User: The starting design is a 67-residue minibinder against a nuclease from Rhizobiaceae.

Target, possibly one domain of the nuclease: MLSMLMVCATLTVIDGDTVKCDGQKLRLLGQGIVDVRGIDTPELRTWKCEKERRLARIARARLKQLLAGEQVRIVAEGFDKTPDKRPLVNIYLSDGREVGSILLKEGFAREWRPHHKVNWCD

Starting binder: QKYGPKLNEEEAMAFLRNLVFNLGPKDFEKAERGEEELLGRIPEENRSFRAFIRAFFEEIYLDMAAQ

Structure prediction before any mutation:
Amino acid sequence: MLSMLMVCATLTVIDGDTVKCDGQKLRLLGQGIVDVRGIDTPELRTWKCEKERRLARIARARLKQLLAGEQVRIVAEGFDKTPDKRPLVNIYLSDGREVGSILLKEGFAREWRPHHKVNWCD
Amino acid sequence: QKYGPKLNEEEAMAFLRNLVFNLGPKDFEKAERGEEELLGRIPEENRSFRAFIRAFFEEIYLDMAAQ
């Protein structure tokens, strides 16, 4: 699939790996490979322990802060395999850094792989 | 330096993550010491990031008080 530039009038943060572009949910890819590797952040709604909930709040807040006042470049690389078929995106800041990769380096995202659950509660 | 060498944003976020991993439900003293140390290690000119850190710790204190 060819990479597609997306333009959003309104971009809002849902959680650490999900944003809405004009009402459409986008999933952060973190410069991974569609269907092979991506990122996962702790769950805001379905957290399994208090540590996960706290980390989810940080991840969401950090993503919101990274995007604040930025003219970002959003590039869709494919779709996830869920029934929703959310676009999998890289979001680049003006300095060229990709937000999913920043969350990975900071420890608020972990590598996602098909059929591998991330456990934030260990 | 009172709190050690200055941190860039990546290092500061790693500090925050480790602190939060180790906070108990009502560890107010540990959270307050962590906030003080972390803010002391972020350059004063990085005002927007320091504001983010302060706002996040305020959320932590409110969450602890509600438990």

How does the binder sit on the target?

Expert: All structures and binding outcomes here come from computation, and none from experiment. Two binder helices cover a mostly helical patch. On helix 1, Met13 lies against target Arg62, Glu106 and Phe108, while Leu16, Val20 and Phe21 cover target Arg54, Leu55 and Ile58. Binder Glu9 pairs with target Arg62, Glu10 meets target Lys105, and Arg17 rests on target Gly107 and Phe108.

In the following loop, the backbones of Leu23 and Gly24 hydrogen-bond to target Arg54. On helix 3, Phe52 lies against target Ala61, Arg62 and Gln65, and Phe56 against target Ile58. Binder Glu59 and Asp63 form salt bridges with target Arg57 and Arg53, respectively.

User: With that design as the baseline, what does I60L do?

Expert: I60L is predicted to bind more tightly and becomes the baseline. Ile60, on helix 3, has no consistent target contact, whereas leucine grazes target Arg54. Moving the side-chain branch away from the backbone generally suits a helix, which may matter as much as this light contact.

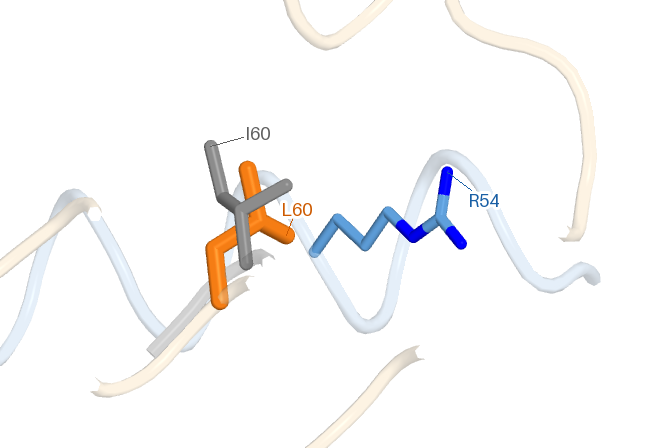
I60L beside target Arg54, with the old side chain gray, the new one orange and the target residue blue. Each close-up shows one of several predicted models, with close polar atoms joined by dashes; the text follows the consensus of the predictions, so the two can differ.

User: What about D63P?

Expert: D63P is predicted to bind much more weakly, so Asp63 stays. Proline removes a like-charge encounter with target Glu50, but also the salt bridge to target Arg53, and binder Pro25 loses a backbone hydrogen bond to target Arg54. Lacking an amide hydrogen, proline may also distort the end of helix 3.

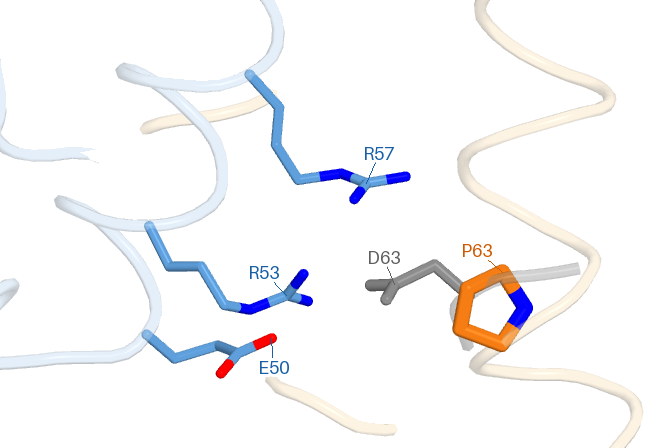
D63P with target Glu50, Arg53 and Arg57.

User: How does F21A fare?

Expert: F21A is predicted to be beneficial and joins I60L in the baseline. On helix 1, Phe21 lies against target Lys51, Leu55 and Asp122, while alanine keeps only the Lys51 contact. The large ring may fit poorly in these partly charged surroundings, so touching more residues need not help.

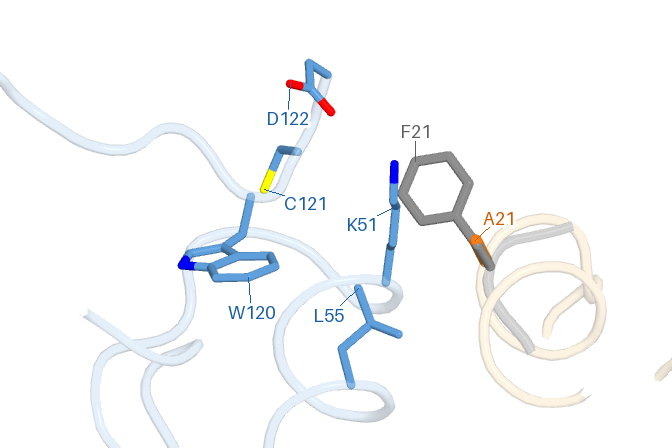
F21A with target Lys51, Leu55, Trp120, Cys121 and Asp122.

User: And A14E+F49M?

Expert: A14E+F49M is predicted to be strongly deleterious and is dropped. On helix 1, Glu14 loses alanine's light contact with target Glu106. On helix 3, Met49 brushes target Arg62, as phenylalanine does, and also target Gln65, which gains a hydrogen bond from binder Ser48. Repulsion between the glutamates or loss of the ring could be responsible, but the pair does not separate them.

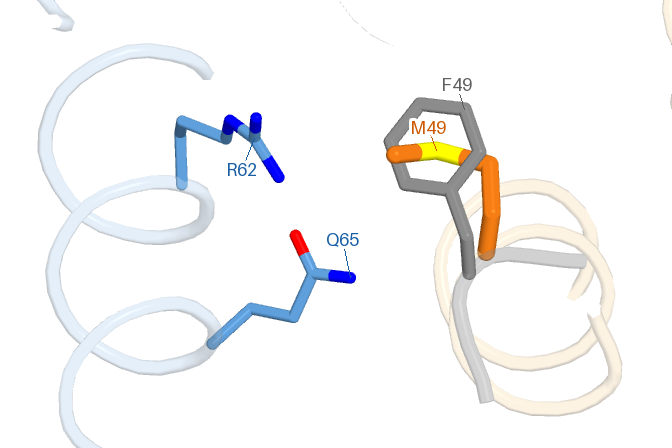
F49M with target Arg62 and Gln65.

User: What happens with M13R+G24E?

Expert: M13R+G24E is predicted to bind far more weakly, leaving the baseline unchanged. The variant has no reliable placement, so its contacts are unknown. Arginine may be unsuitable where Met13 meets target Arg62, Glu106 and Phe108. Replacing flexible Gly24 could also strain the loop that bonds to target Arg54.

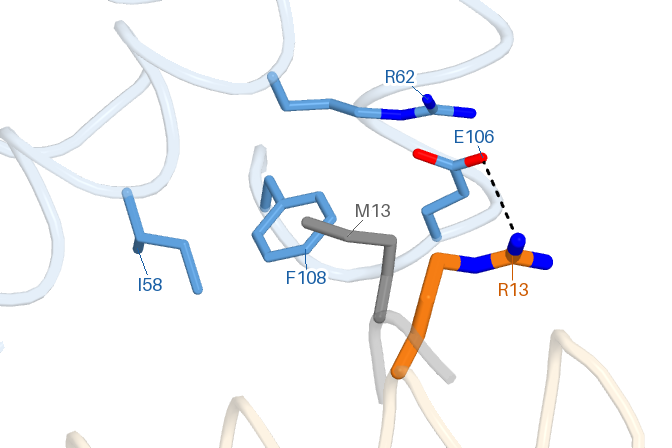
M13R with target Ile58, Arg62, Glu106 and Phe108.

User: What does S48E do?

Expert: S48E is predicted to be neutral and is not kept. Neither serine nor glutamate at this helix 3 position engages the target steadily, so the added charge apparently finds no partner.

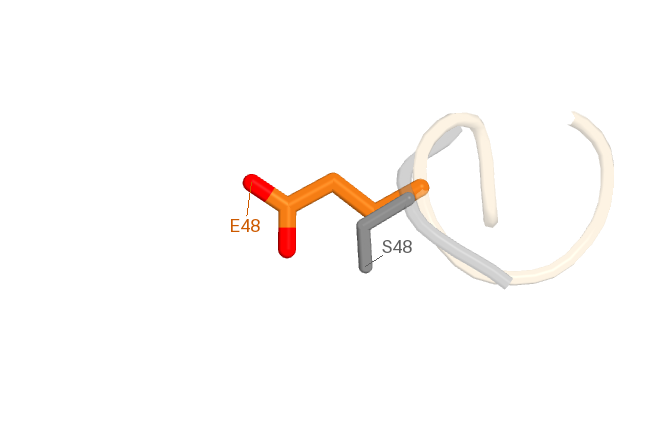
S48E, with no target residue near enough to draw.

User: And L62A?

Expert: L62A is predicted to bind about as tightly as the baseline, which retains Leu62. This helix 3 position neighbors the salt-bridging Asp63, but neither side chain makes a lasting target contact, so trimming it seems to cost the interface little.

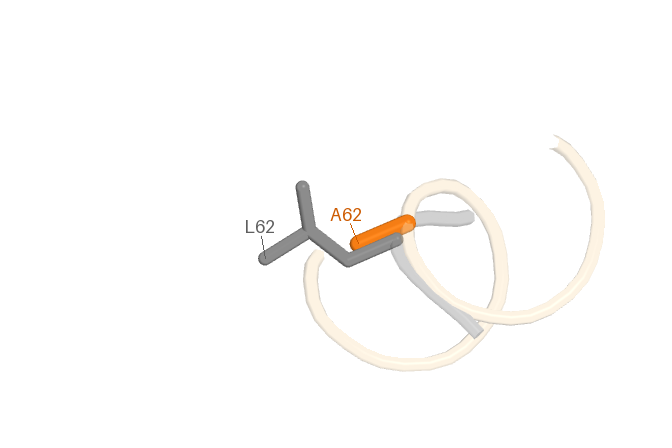
L62A, with no target residue within drawing range.

User: How about K6P?

Expert: K6P is predicted to be neutral, and Lys6 stays. The position lies in the loop before helix 1, off the interface with either residue. A loop can often accommodate proline's restricted backbone more readily than a helix can.

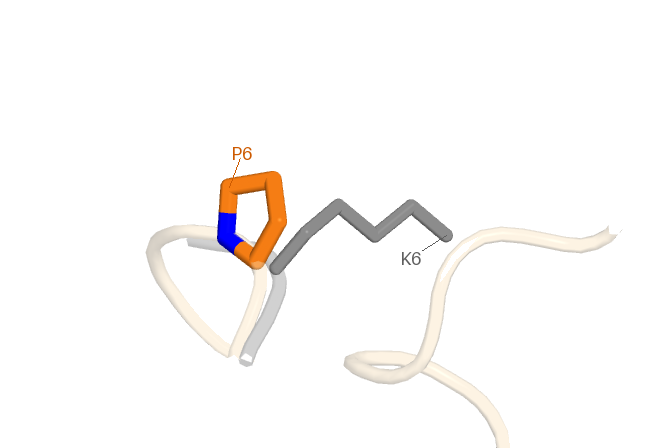
K6P, with no target residue close enough to appear.

User: What does M13F do?

Expert: M13F is predicted to be strongly deleterious and is discarded. Methionine's contacts with target Arg62, Glu106 and Phe108 give way to an uncertain binding arrangement. Since this substitution comes alone, it suggests that hydrophobicity is not enough here: a slender, flexible chain may fit where a rigid ring cannot.

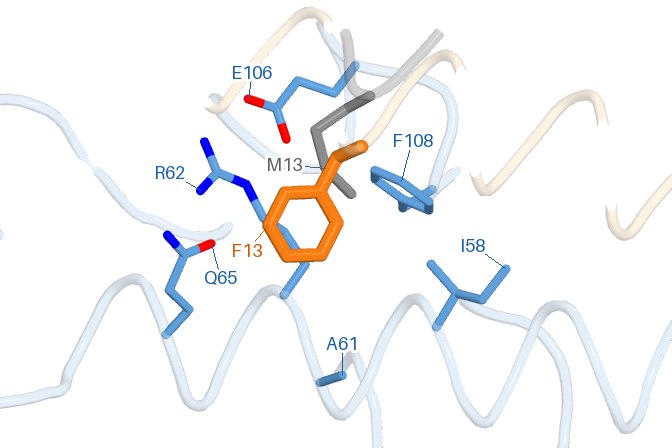
M13F among target residues including Arg62, Glu106 and Phe108.

User: What about L16F+A21K?

Expert: L16F+A21K is predicted to bind much more weakly, and neither substitution is kept. In the baseline, these helix 1 residues meet target Ile58 and Lys51, respectively, but the variant cannot be placed with confidence. Phe16 might crowd the isoleucine, or Lys21 might repel the target's lysine. Neither effect is isolated.

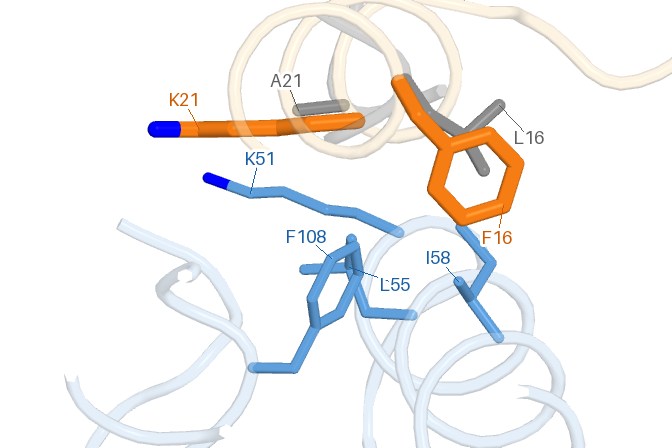
L16F+A21K laid onto the earlier design's pose, with target Lys51, Leu55, Ile58 and Phe108.

User: How does L23Y fare?

Expert: L23Y is predicted to bind more weakly, so the baseline stands. Tyrosine lies against target Arg54, but binder positions 23, 24 and 25 lose their backbone hydrogen bonds to that arginine. Binder Asp63 also leaves the vicinity of target Glu50. Neither that relief nor the new packing appears to compensate for the loop's bonds.

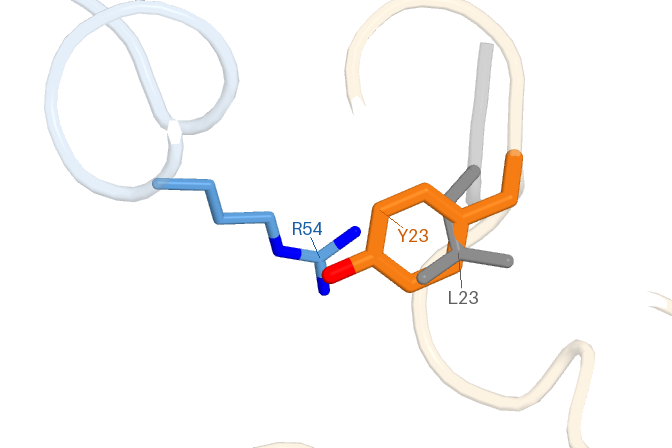
L23Y beside target Arg54.

User: And E10W+M13I?

Expert: E10W+M13I is predicted to be strongly deleterious and is set aside. In the baseline, Glu10 skims target Lys105 and Glu106, and Met13 nestles against target Arg62, Glu106 and Phe108. No dependable arrangement emerges for the variant. Bulky tryptophan or beta-branched isoleucine could upset the seating of helix 1, but the blame cannot be assigned.

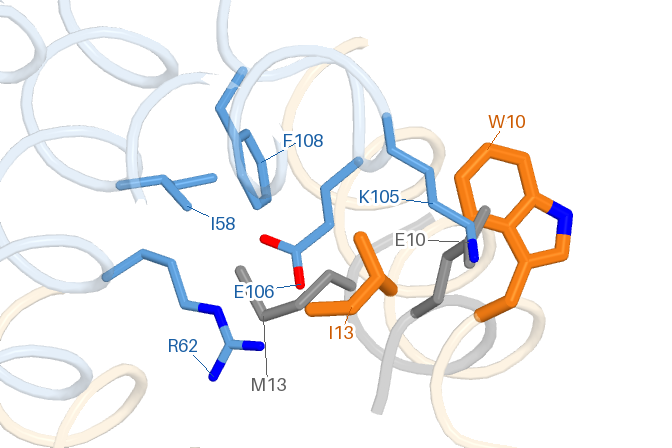
E10W+M13I with target Ile58, Arg62, Lys105, Glu106 and Phe108.

User: What does L23Q do?

Expert: L23Q is predicted to be deleterious, and Leu23 remains. Glutamine only grazes target Arg54, and the loop's backbone bonds to it disappear, although binder Glu59 gains a salt bridge to target Arg57. With tyrosine and glutamine causing the same loss, leucine may help shape the loop in this baseline.

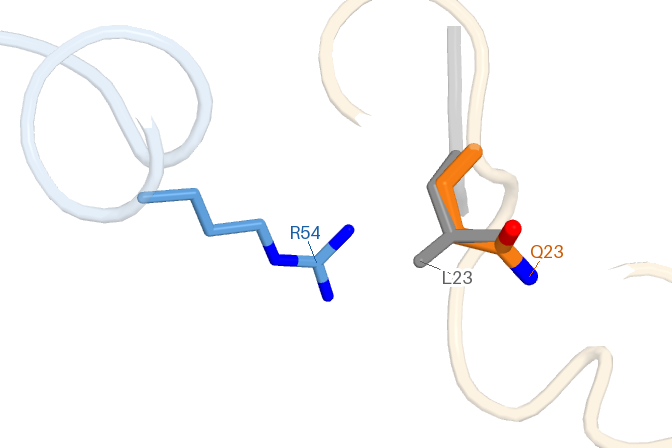
L23Q beside target Arg54.

User: What happens with F56L+M64L?

Expert: F56L+M64L is predicted to bind much more tightly, and both helix 3 substitutions enter the baseline. Where Phe56 rests against target Ile58, Leu56 only brushes target Ile58 and Ala61. Position 64 touches target Arg54 lightly with either side chain.

The larger changes are on helix 1. Binder Glu10 gains a salt bridge to target Arg97, and both Glu10 and Ala14 settle against target Glu106. Meanwhile, binder Leu16 and Ala21 ease away from target Ile58 and Lys51, and Leu23 loses its backbone bond to target Arg54. The binder may be reseating itself, though neither substitution can take the credit alone.

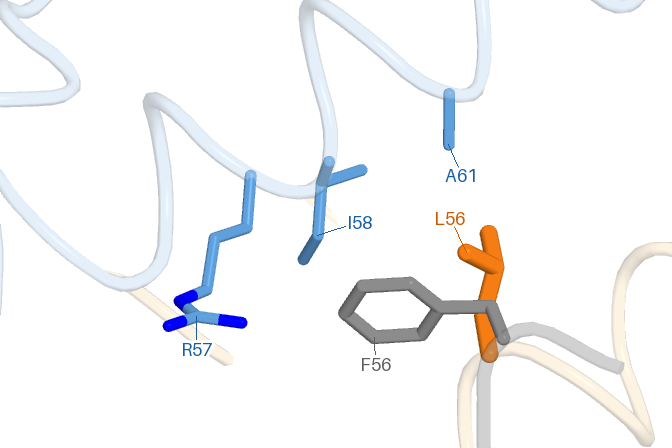
F56L with target Arg57, Ile58 and Ala61.

User: How about E10D?

Expert: E10D is predicted to be neutral, so Glu10 stays. Glutamate bridges to target Arg97 and contacts target Ile102 and Glu106. The shorter aspartate pairs with target Lys105 instead, near the like charge of Glu106. Binder Ala21 regains packing against target Lys51, while Ala14 loses it against target Glu106. One salt bridge seems to stand in for another.

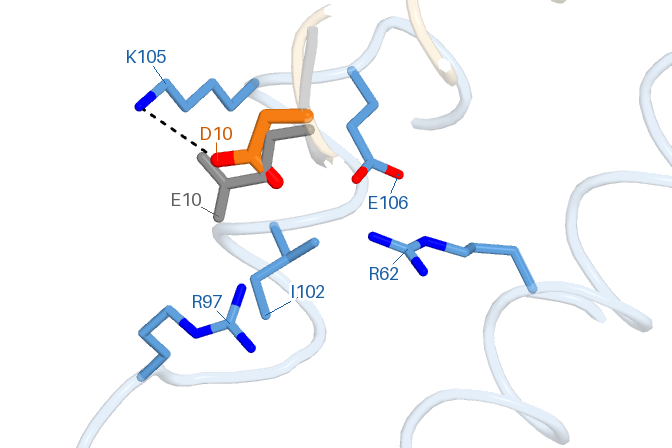
E10D with target Arg62, Arg97, Ile102, Lys105 and Glu106.

User: And R17N?

Expert: R17N leaves predicted binding about the same and is not adopted. Both helix 1 side chains lie against target Gly107 and Phe108, while a hydrogen bond moves from the backbone of target Glu106 to that of Gly107. Binder Leu16 regains target Ile58 as Ala14 loses target Glu106. Hydrogen bonding may matter more here than positive charge.

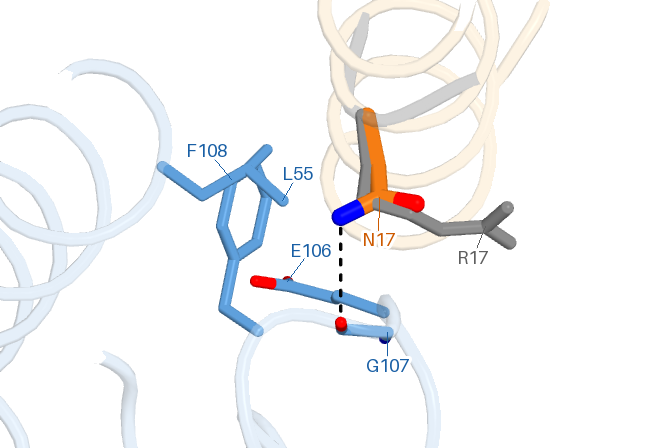
R17N with target Leu55, Glu106, Gly107 and Phe108.

User: What does E59D do?

Expert: E59D is predicted to be neutral, and the baseline keeps Glu59. Either acid reaches from helix 3 to target Arg57, suggesting that this salt bridge tolerates a shorter chain. Again, binder Leu16 picks up target Ile58 while Ala14 gives up target Glu106.

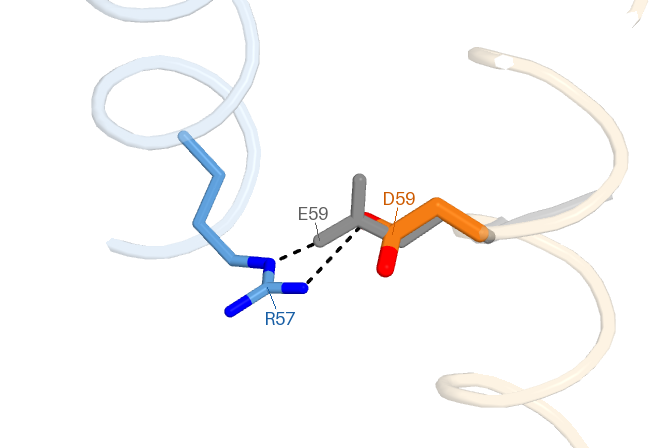
E59D beside target Arg57.

User: How does A21N fare?

Expert: A21N is predicted to bind about as tightly as the baseline and is not carried forward. Asparagine meets target Lys51 more fully than alanine does. Binder Leu16 replaces Val20 against target Ile58, and Ala14 loses its packing against target Glu106. A modest polar residue seems acceptable here.

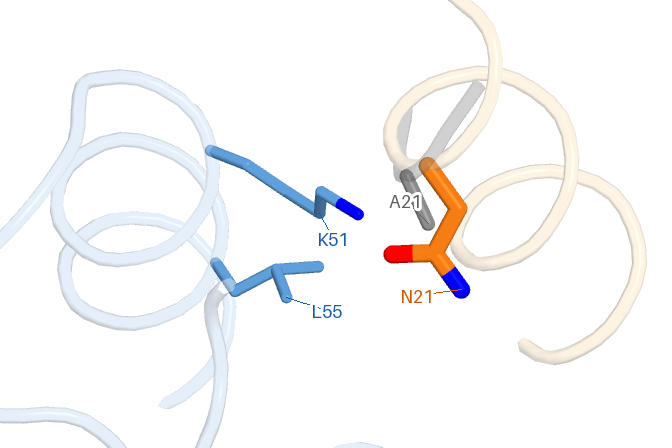
A21N with target Lys51 and Leu55.

User: What about F49H?

Expert: F49H is predicted to bind far more weakly, so Phe49 stays. Phenylalanine only skims target Arg62 and Gln65, and histidine has no stable contact, a difference too small to explain the outcome. Elsewhere, binder Glu10 loses its bridge to target Arg97, and Glu10 and Ala14 lose their packing against target Glu106. Binder Glu9 takes over that bridge but approaches the like-charged Glu106, while Val20 gains a backbone bond to target Arg54. Phe49 may support the arrangement of the binder's helices, which would also fit the A14E+F49M result.

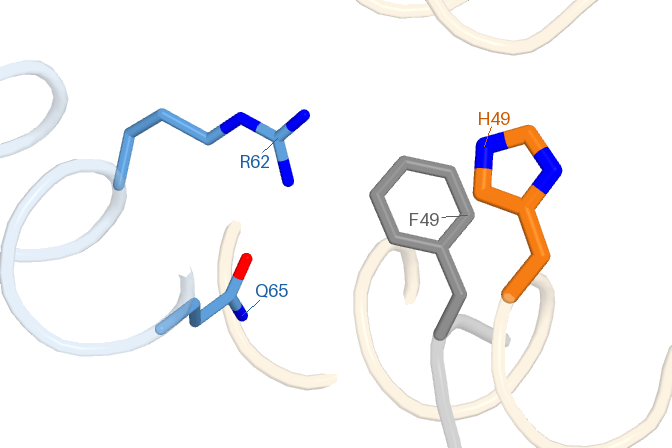
F49H with target Arg62 and Gln65.

User: Which design is best overall?

Expert: The design carrying F21A+F56L+I60L+M64L is predicted to bind much more tightly than the start, and its interface is modelled with confidence.

Its sequence: QKYGPKLNEEEAMAFLRNLVANLGPKDFEKAERGEEELLGRIPEENRSFRAFIRALFEELYLDLAAQ

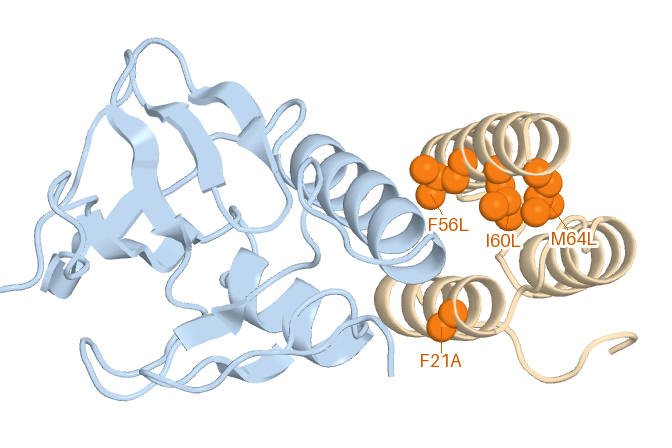
The final complex, with the target pale blue, the binder pale orange and side chains that differ from the start as orange spheres.

User: What does this target want from a binder?

Expert: The predictions favor a hydrophobic center bordered by acids. In the center, flexible Met13 fits against target Arg62, Glu106 and Phe108, Val20 covers target Arg54, Leu55 and Ile58, and Phe52 lies over target Ala61, Arg62 and Gln65. The case for Val20 and Phe52 rests on contacts alone, since neither is varied. Nearby, small Ala14 meets target Glu106, and position 17 accepts arginine or asparagine as a hydrogen-bond partner for the target backbone.

Around them, binder Glu9 pairs with target Arg62, Glu10 with target Arg97, Glu59 with target Arg57, and Asp63 with target Arg53 and Arg54. Either acid serves at positions 10 and 59. The predictions also favor a small, uncharged residue at binder position 21, leucine at 60, leucines at 56 and 64 together, and keeping Leu23 and Phe49, which may act through the binder's shape.

They disfavor phenylalanine at 13, tyrosine or glutamine at 23, histidine at 49 and proline at 63. Added bulk or charge along the middle of helix 1 also calls for caution, though most of that evidence comes from paired substitutions.